# Editing a minibinder against arginase

The target was arginase from Gammaproteobacteria.

Target sequence: MPRTFDVIGAPFNQLGCYPTSENTVEGLRRLNEGSWMGLTEWMAVRNQRWGADIRDLGDVQPTQKVLDMIAQAQKELALKHYCDELKNKVIASYQNQRVPITLGGDHSIAVGTVQAALEYYQKQQGKRVAVIWVDAHADCNNSLASNLHGKPLALLMDQYSHNGWQVEPALALNPRDVYYVAVRDLMPNEHQLMQRYDMVNFDMAMIESLGIDWVLKQLLAKVEQEYDHVYLSFDYDALDGSVFRSCATPNVGGLSAREALHLVYGIAQHPKFIGADFVEYLPEKEGEEVSKELMIKLIDAVWGFRA

Starting binder sequence: SLVEDAKEVAEDFLDAEENPRLARDFDPDNVKKALKLLKEAIERAEDGEIDLDDDDLERLRRAREYAKSFLAR

A model of the two together, with the target as the first chain:
Amino acid sequence: MPRTFDVIGAPFNQLGCYPTSENTVEGLRRLNEGSWMGLTEWMAVRNQRWGADIRDLGDVQPTQKVLDMIAQAQKELALKHYCDELKNKVIASYQNQRVPITLGGDHSIAVGTVQAALEYYQKQQGKRVAVIWVDAHADCNNSLASNLHGKPLALLMDQYSHNGWQVEPALALNPRDVYYVAVRDLMPNEHQLMQRYDMVNFDMAMIESLGIDWVLKQLLAKVEQEYDHVYLSFDYDALDGSVFRSCATPNVGGLSAREALHLVYGIAQHPKFIGADFVEYLPEKEGEEVSKELMIKLIDAVWGFRA
Amino acid sequence: SLVEDAKEVAEDFLDAEENPRLARDFDPDNVKKALKLLKEAIERAEDGEIDLDDDDLERLRRAREYAKSFLAR
Repeated sequence: MPRTFDVIGAPFNQLGCYPTSENTVEGLRRLNEGSWMGLTEWMAVRNQRWGADIRDLGDVQPTQKVLDMIAQAQKELALKHYCDELKNKVIASYQNQRVPITLGGDHSIAVGTVQAALEYYQKQQGKRVAVIWVDAHADCNNSLASNLHGKPLALLMDQYSHNGWQVEPALALNPRDVYYVAVRDLMPNEHQLMQRYDMVNFDMAMIESLGIDWVLKQLLAKVEQEYDHVYLSFDYDALDGSVFRSCATPNVGGLSAREALHLVYGIAQHPKFIGADFVEYLPEKEGEEVSKELMIKLIDAVWGFRA
Repeated sequence: SLVEDAKEVAEDFLDAEENPRLARDFDPDNVKKALKLLKEAIERAEDGEIDLDDDDLERLRRAREYAKSFLAR
């Protein structure tokens, strides 16, 4: 049977280096006056003309309680509360046999989406879940001093033990189940953590020398042989900073549009694919029209429409 | 532990003192929390409640001053 998709907005951007209360997911949904690009219209056409089954479930907004916690510098607690609500929304899609596609927000929302997959498949069913992390950054900065949007993997892997953060052992992400793609901008402590656990990184040197198709084939072979499911967490700043600038930290030397489309399409078409996040869009950044077209095409590849 | 956490924070701050680019991801609210942790570790070491050699204690003191400077800007 063809897959069916739930789109979940997670416009939570208060924990990063460019905090905002603006609904960045709505920025992706709306049709811009000078552009024919808007995700809501694009999905409607796919449903009406191409036989897709895509539902937009709206947004998980931060509650006033979450916002008050942030104002009081209780950011780990705020993140936990926000991500617990997001997790429940994502789990509901799994329970309805629909594939959740979550639109961030900054990358901290992946704490909620990945924990949803780990809770529903790993904890409740004893299944193994691979996490493919496509990003310019490793997002495992476990320093007390650093911001939380750079920490989601440290939080998920139980490698950050400050300010009351705890991870239930059954929900802890094993570092060996993470597969980095395009990581090229590391802090020293992230490098040390990646070395400690011998974490897998398909870096830009490999992509340059062996090609993105080789990387995809390695990822899918590993998923086929060792995992029941695969989850994709895609940070737009993995894209080369010369063509994608609608994010907090554009980063030169990244994936081309063709490389990213190939990777996302290939992962999403695998029978073991169970969901994805697309994160770090900031609609006020320059290059908006190009960036928005690319984001929509990447999301559209998830449900089978390769540009 | 307090000692392990304080040494980790001190390394991060002293690295950023030498190479300011490494402070790019610091969150002022979290620097305040790290400063509090450094102050506690230094106080307990000076009181003899925890065992730190002289070099480590000096590094914690330098890191404390870096954090104060970071927050003052």

All structures and binding effects described here were predicted by computer, and none was measured.

## 1. R24M and D29T

The binder edits R24M and D29T gave far lower predicted affinity than the starting design. Binder R24 had formed a salt bridge with target D185, and binder D29 another with target K75. Removing both charges may have cost the binder its anchoring, but the new complex could not be modelled reliably.

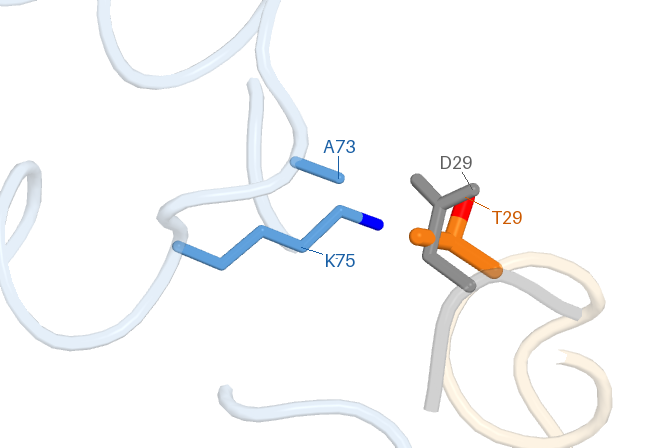
D29T beside target A73 and K75, with the old side chain gray, the new one orange and target residues blue. These views use one predicted model apiece and draw its polar contacts as dashes; a bond that most other predictions lack is treated as absent in the text.

## 2. D27W and N30L

With D27W and N30L, the design underperformed the start by a wide margin in silico. Binder D27 had made a salt bridge to target K75 and a backbone hydrogen bond to target A145, while binder N30 had hydrogen-bonded to the backbone of target S146. No dependable placement emerged, and neither edit could be blamed individually.

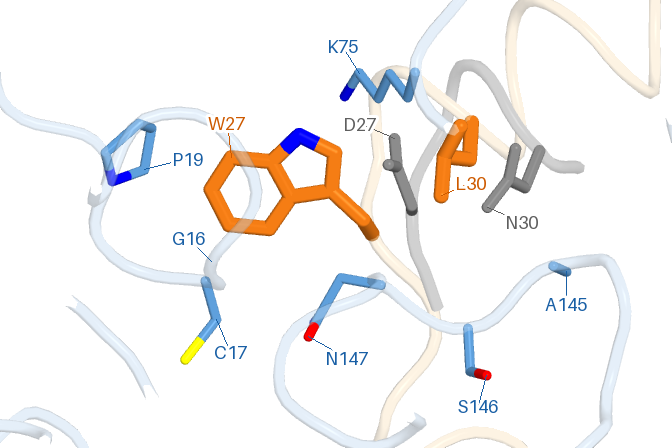
D27W and N30L with target G16, C17, P19, K75, A145, S146 and N147.

## 3. D5E

D5E left predicted affinity essentially unchanged and was not kept. In the binder's first helix, the longer glutamate stayed against target H162 and added a hydrogen bond to it. An extra bond need not help, since polar groups give up bonds to water to make it.

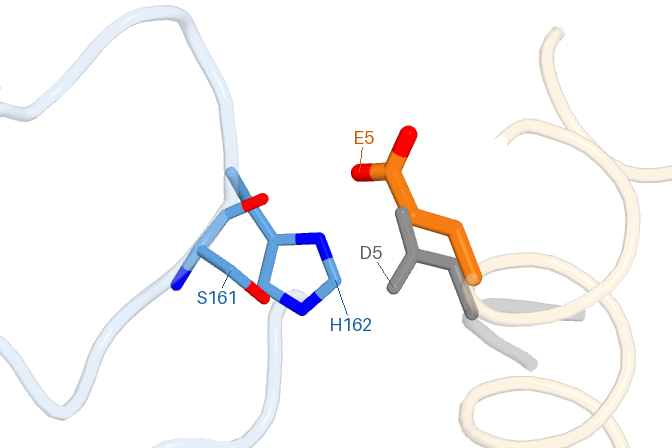
D5E beside target S161 and H162.

## 4. D29T

On its own, D29T lowered predicted affinity relative to the start. Threonine in the binder's third helix still rested against target A73 and K75, but the salt bridge to K75 was gone. This suggested that the negative charge mattered beyond simply filling the space.

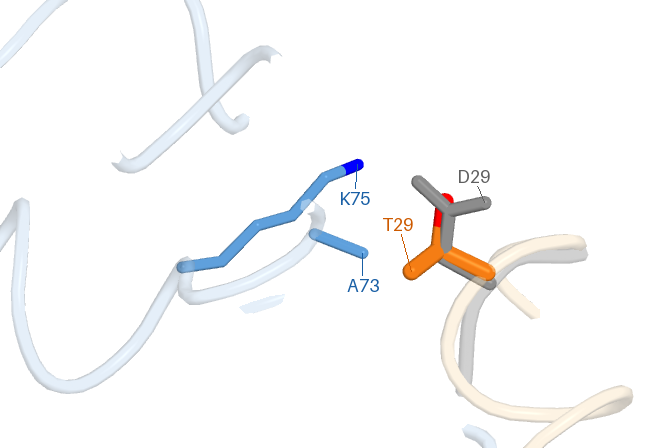
D29T beside target A73 and K75.

## 5. L22P

L22P underperformed the starting design in silico. Leucine in the binder's second helix had leaned on target P188, whereas proline only grazed target T249. Contacts shifted elsewhere too: binder D15 reached target P188, and binder D25 lost its backbone-to-backbone hydrogen bond with target N147. Proline restricts the backbone and may have disturbed how this helix sat.

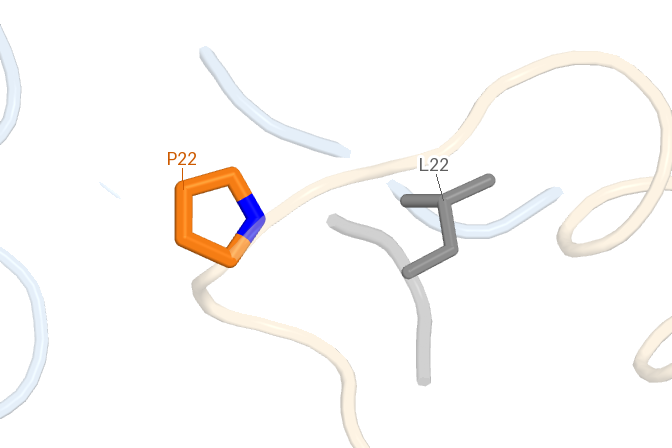
L22P, with the old binder superimposed on the new pose.

## 6. D5S and A34M

Combining D5S with A34M brought predicted affinity below that of the start. Binder D5 had lain against target H162, which the shorter serine scarcely reached. In the third helix, methionine touched target L144 just as alanine had. Either the looser contact or the added bulk could have been responsible.

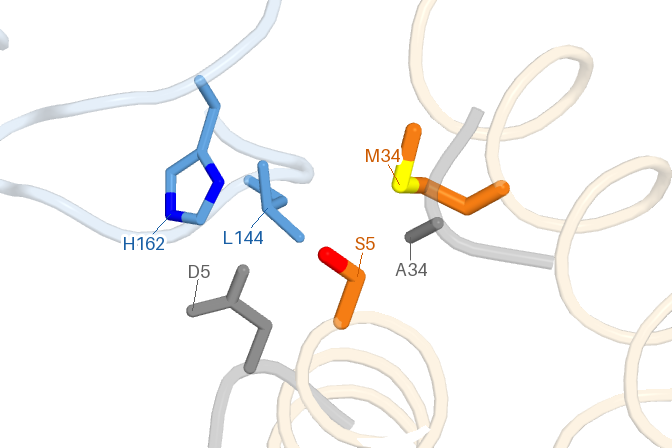
A34M and D5S with target L144 and H162.

## 7. E8K

E8K performed about as well as the start in silico and was not retained. Glutamate in the binder's first helix had only brushed target N142 and H162, and lysine found no lasting partner. Such a marginal role may explain why reversing the charge was tolerated.

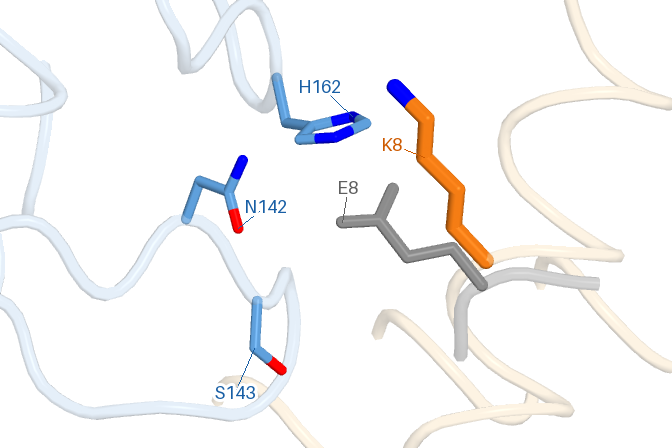
E8K near target N142, S143 and H162.

## 8. R24Y and D25L

For R24Y with D25L, predicted affinity was lower than at the start. In the binder's second helix, Y24 met target C17 and T249 but gave up arginine's salt bridge to target D185. Binder L25 kept the backbone bonds to target N147 and reached target M187. Binder R21 also lost its bridge to D185, so the new contacts may not have repaid the lost charge pairing.

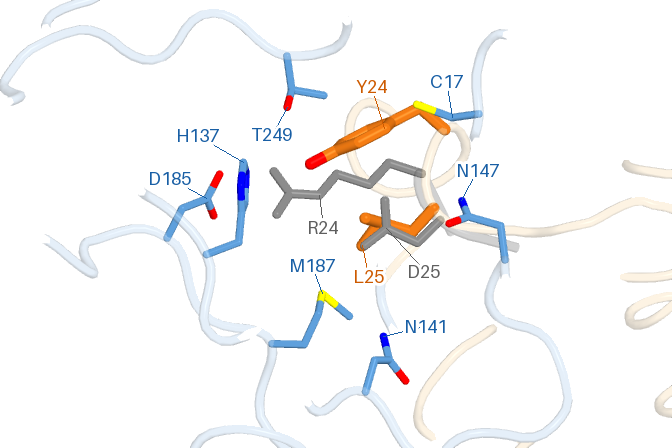
D25L and R24Y among target C17, N147, D185, M187 and T249.

## 9. F13M and E65D

F13M and E65D together made little difference to predicted affinity, so neither was kept. In the binder's first helix, methionine barely reached target A145, where phenylalanine had rested, and binder A34 lost touch with target L144. Binder position 65, in the fourth helix, had no stable target contact either way. The aromatic ring appeared dispensable here.

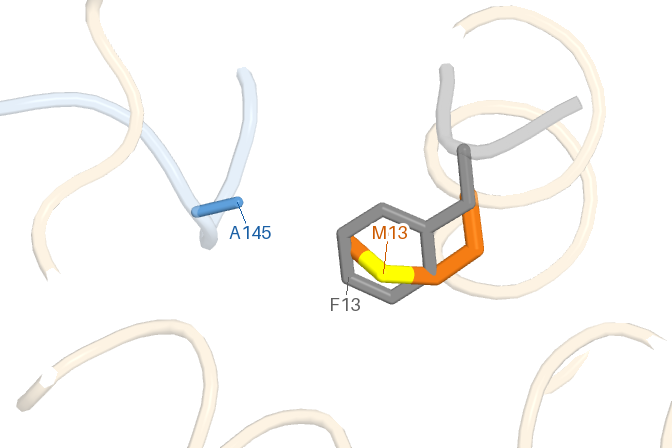
F13M beside target A145.

## 10. V9F and N30I

The design carrying V9F and N30I underperformed the start in silico. Binder F9, in the first helix, spread from target L144 onto A145. Binder I30 stayed against A145 but lacked asparagine's hydrogen bond to target S146. Binder E8 and D12 gained contacts while D5, F13 and K33 lost some, leaving no clear single cause.

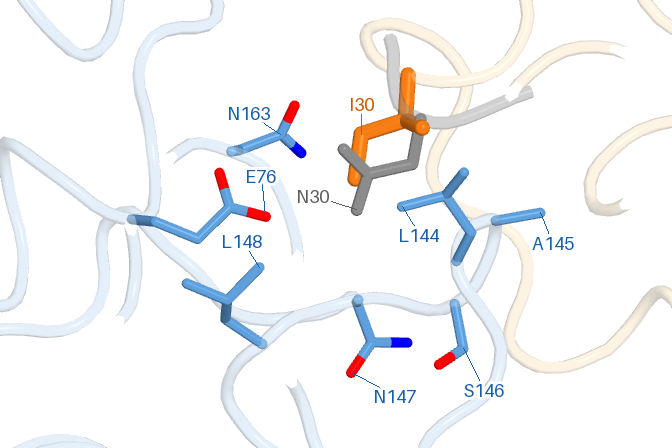
N30I among target E76, L144, A145, S146, N147, L148 and N163.

## 11. L22Y

L22Y raised predicted affinity, replacing the start as the best design so far. Tyrosine preserved leucine's contact with target P188 and extended to target M187, which binder D25 now touched as well. The broad ring probably covered these neighboring nonpolar side chains more fully.

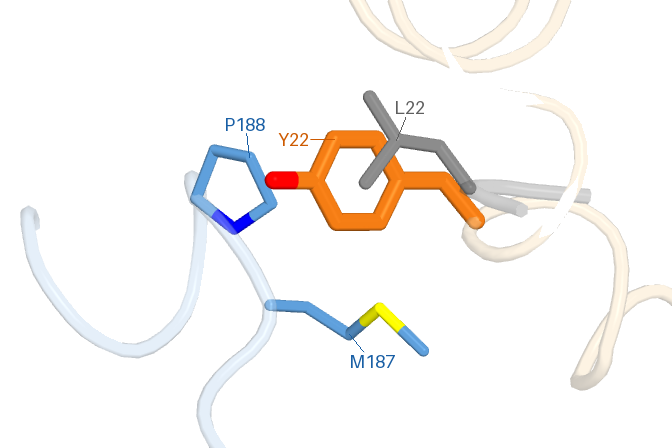
L22Y beside target M187 and P188.

## 12. F13W

Adding F13W to the L22Y design made predicted affinity far lower. Tryptophan sat against target A145 as phenylalanine had, while binder D25 lost contact with target M187. The larger ring may have been hard to accommodate, but the contacts alone did not explain so large a drop.

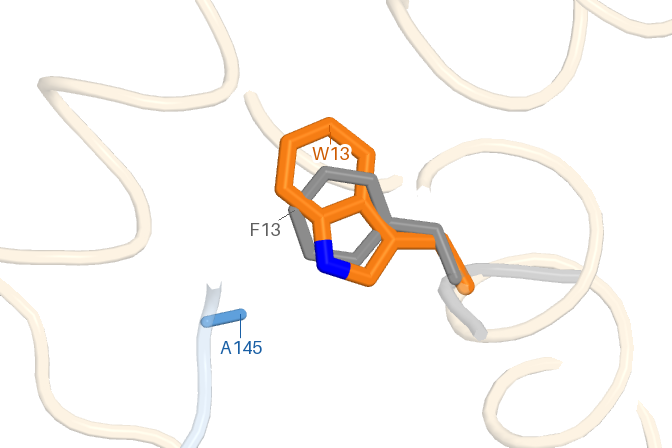
F13W beside target A145.

## 13. D12N and Y22W

D12N paired with Y22W underperformed the best design so far in silico. In the binder's first helix, D12 had hydrogen-bonded to target S143, which asparagine only skimmed. Binder W22 retained the contacts with target M187 and P188. The missing bond was a plausible cause, although a cost from the bulkier ring could not be excluded.

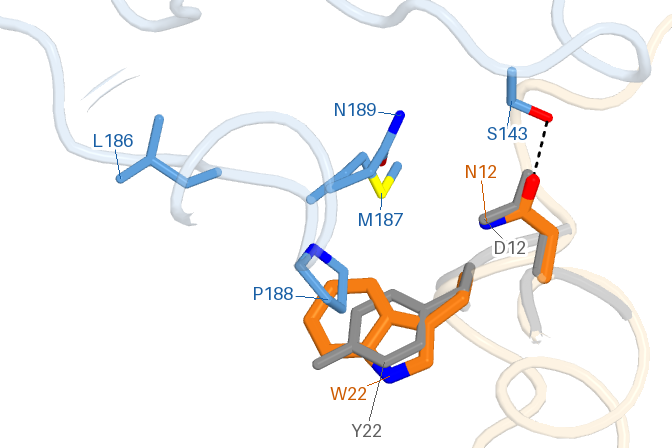
Y22W and D12N with target S143, L186, M187, P188 and N189.

## 14. D5H and F13M

When D5H and F13M were added to the L22Y design, predicted affinity fell. Binder H5 stayed against target H162 and gained a hydrogen bond to target S161. However, binder M13 hardly met target A145, and binder D29 fitted less closely against target K75. The tolerance of F13M in design 9 cast some suspicion on D5H, but that was a different background.

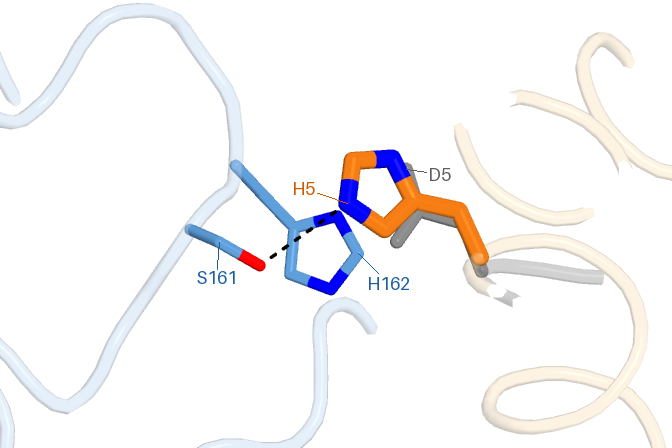
D5H beside target S161 and H162.

## 15. D25Q and K33Q

Together, D25Q and K33Q outperformed the best design so far in silico, and both were carried forward with L22Y. Binder Q25 kept its backbone bonds to target N147 and its contact with M187, adding a hydrogen bond to target N141 and contact with S146. In the third helix, binder Q33 traded lysine's bond to the backbone of target A73 for one to target N163. It also settled against target L144, which binder V9 ceased to touch.

Glutamine's long, neutral side chain can both donate and accept hydrogen bonds, which may have suited these uncharged polar partners. The gain could not be assigned to either edit alone.

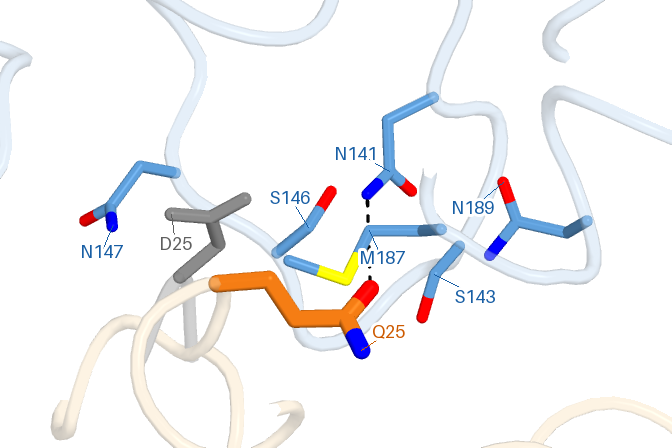
D25Q among target N141, S143, S146, N147, M187 and N189.

## 16. D12S and N30L

With D12S and N30L added, predicted affinity was higher than for design 15, and both edits were kept. Binder D12 had by then been hydrogen-bonding to target S143 and N189, and serine retained only the S143 bond. Binder L30 remained against target A145 without asparagine's bond to target S146, while binder Q33 gained a hydrogen bond to the backbone of target A73.

Leucine may have suited the nonpolar alanine, though the edits were not tested separately. N30L had also appeared in design 2, a reminder that a poor outcome for a pair need not rule out both members.

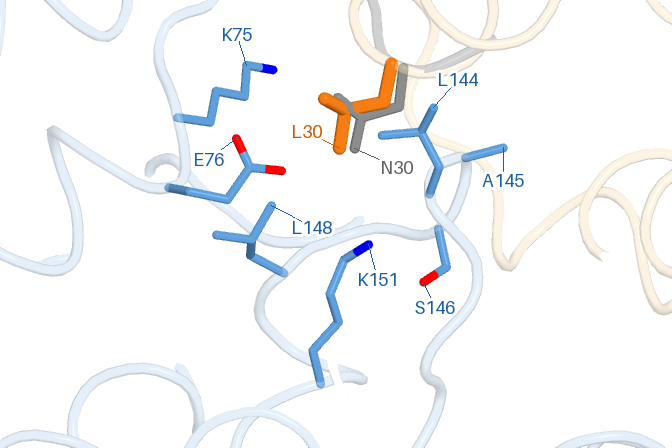
N30L among target K75, E76, L144, A145, S146, L148 and K151.

## The final design and what the target favors

Design 16 was the best overall. It carried D12S, L22Y, D25Q, N30L and K33Q, with a confidently modelled interface and far higher predicted affinity than the start.

Final binder sequence: SLVEDAKEVAESFLDAEENPRYARQFDPDLVKQALKLLKEAIERAEDGEIDLDDDDLERLRRAREYAKSFLAR

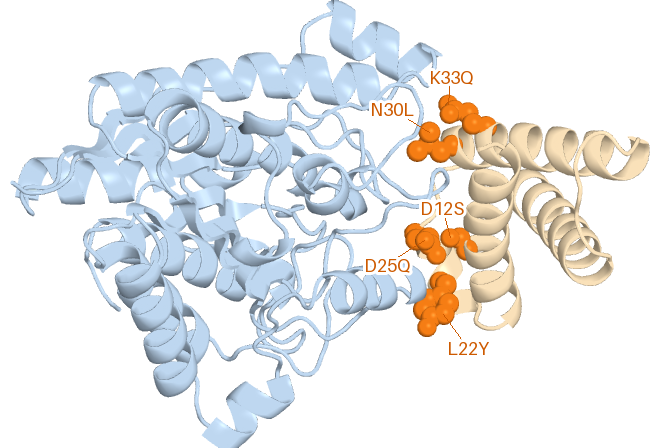
The whole final complex, with the target pale blue, the binder pale orange and side chains that differ from the start shown as orange spheres.

The predictions favored a binder that kept its salt bridges: R24 to target D185, and D27 and D29 to target K75. Of these, only D29 was edited alone. They also favored tyrosine at binder position 22, covering target M187 and P188.

Paired edits supported glutamines at binder positions 25 and 33, bonding to target N141 and N163, as well as serine at 12 facing target S143 with leucine at 30 against target A145. Backbone hydrogen bonds from binder positions 25 and 27 to target N147 and A145 persisted in the final interface.

The predictions argued against proline at binder position 22, tryptophan at 13 and uncharged threonine at 29. Less directly, they also discouraged removing the charges at binder positions 24 and 27.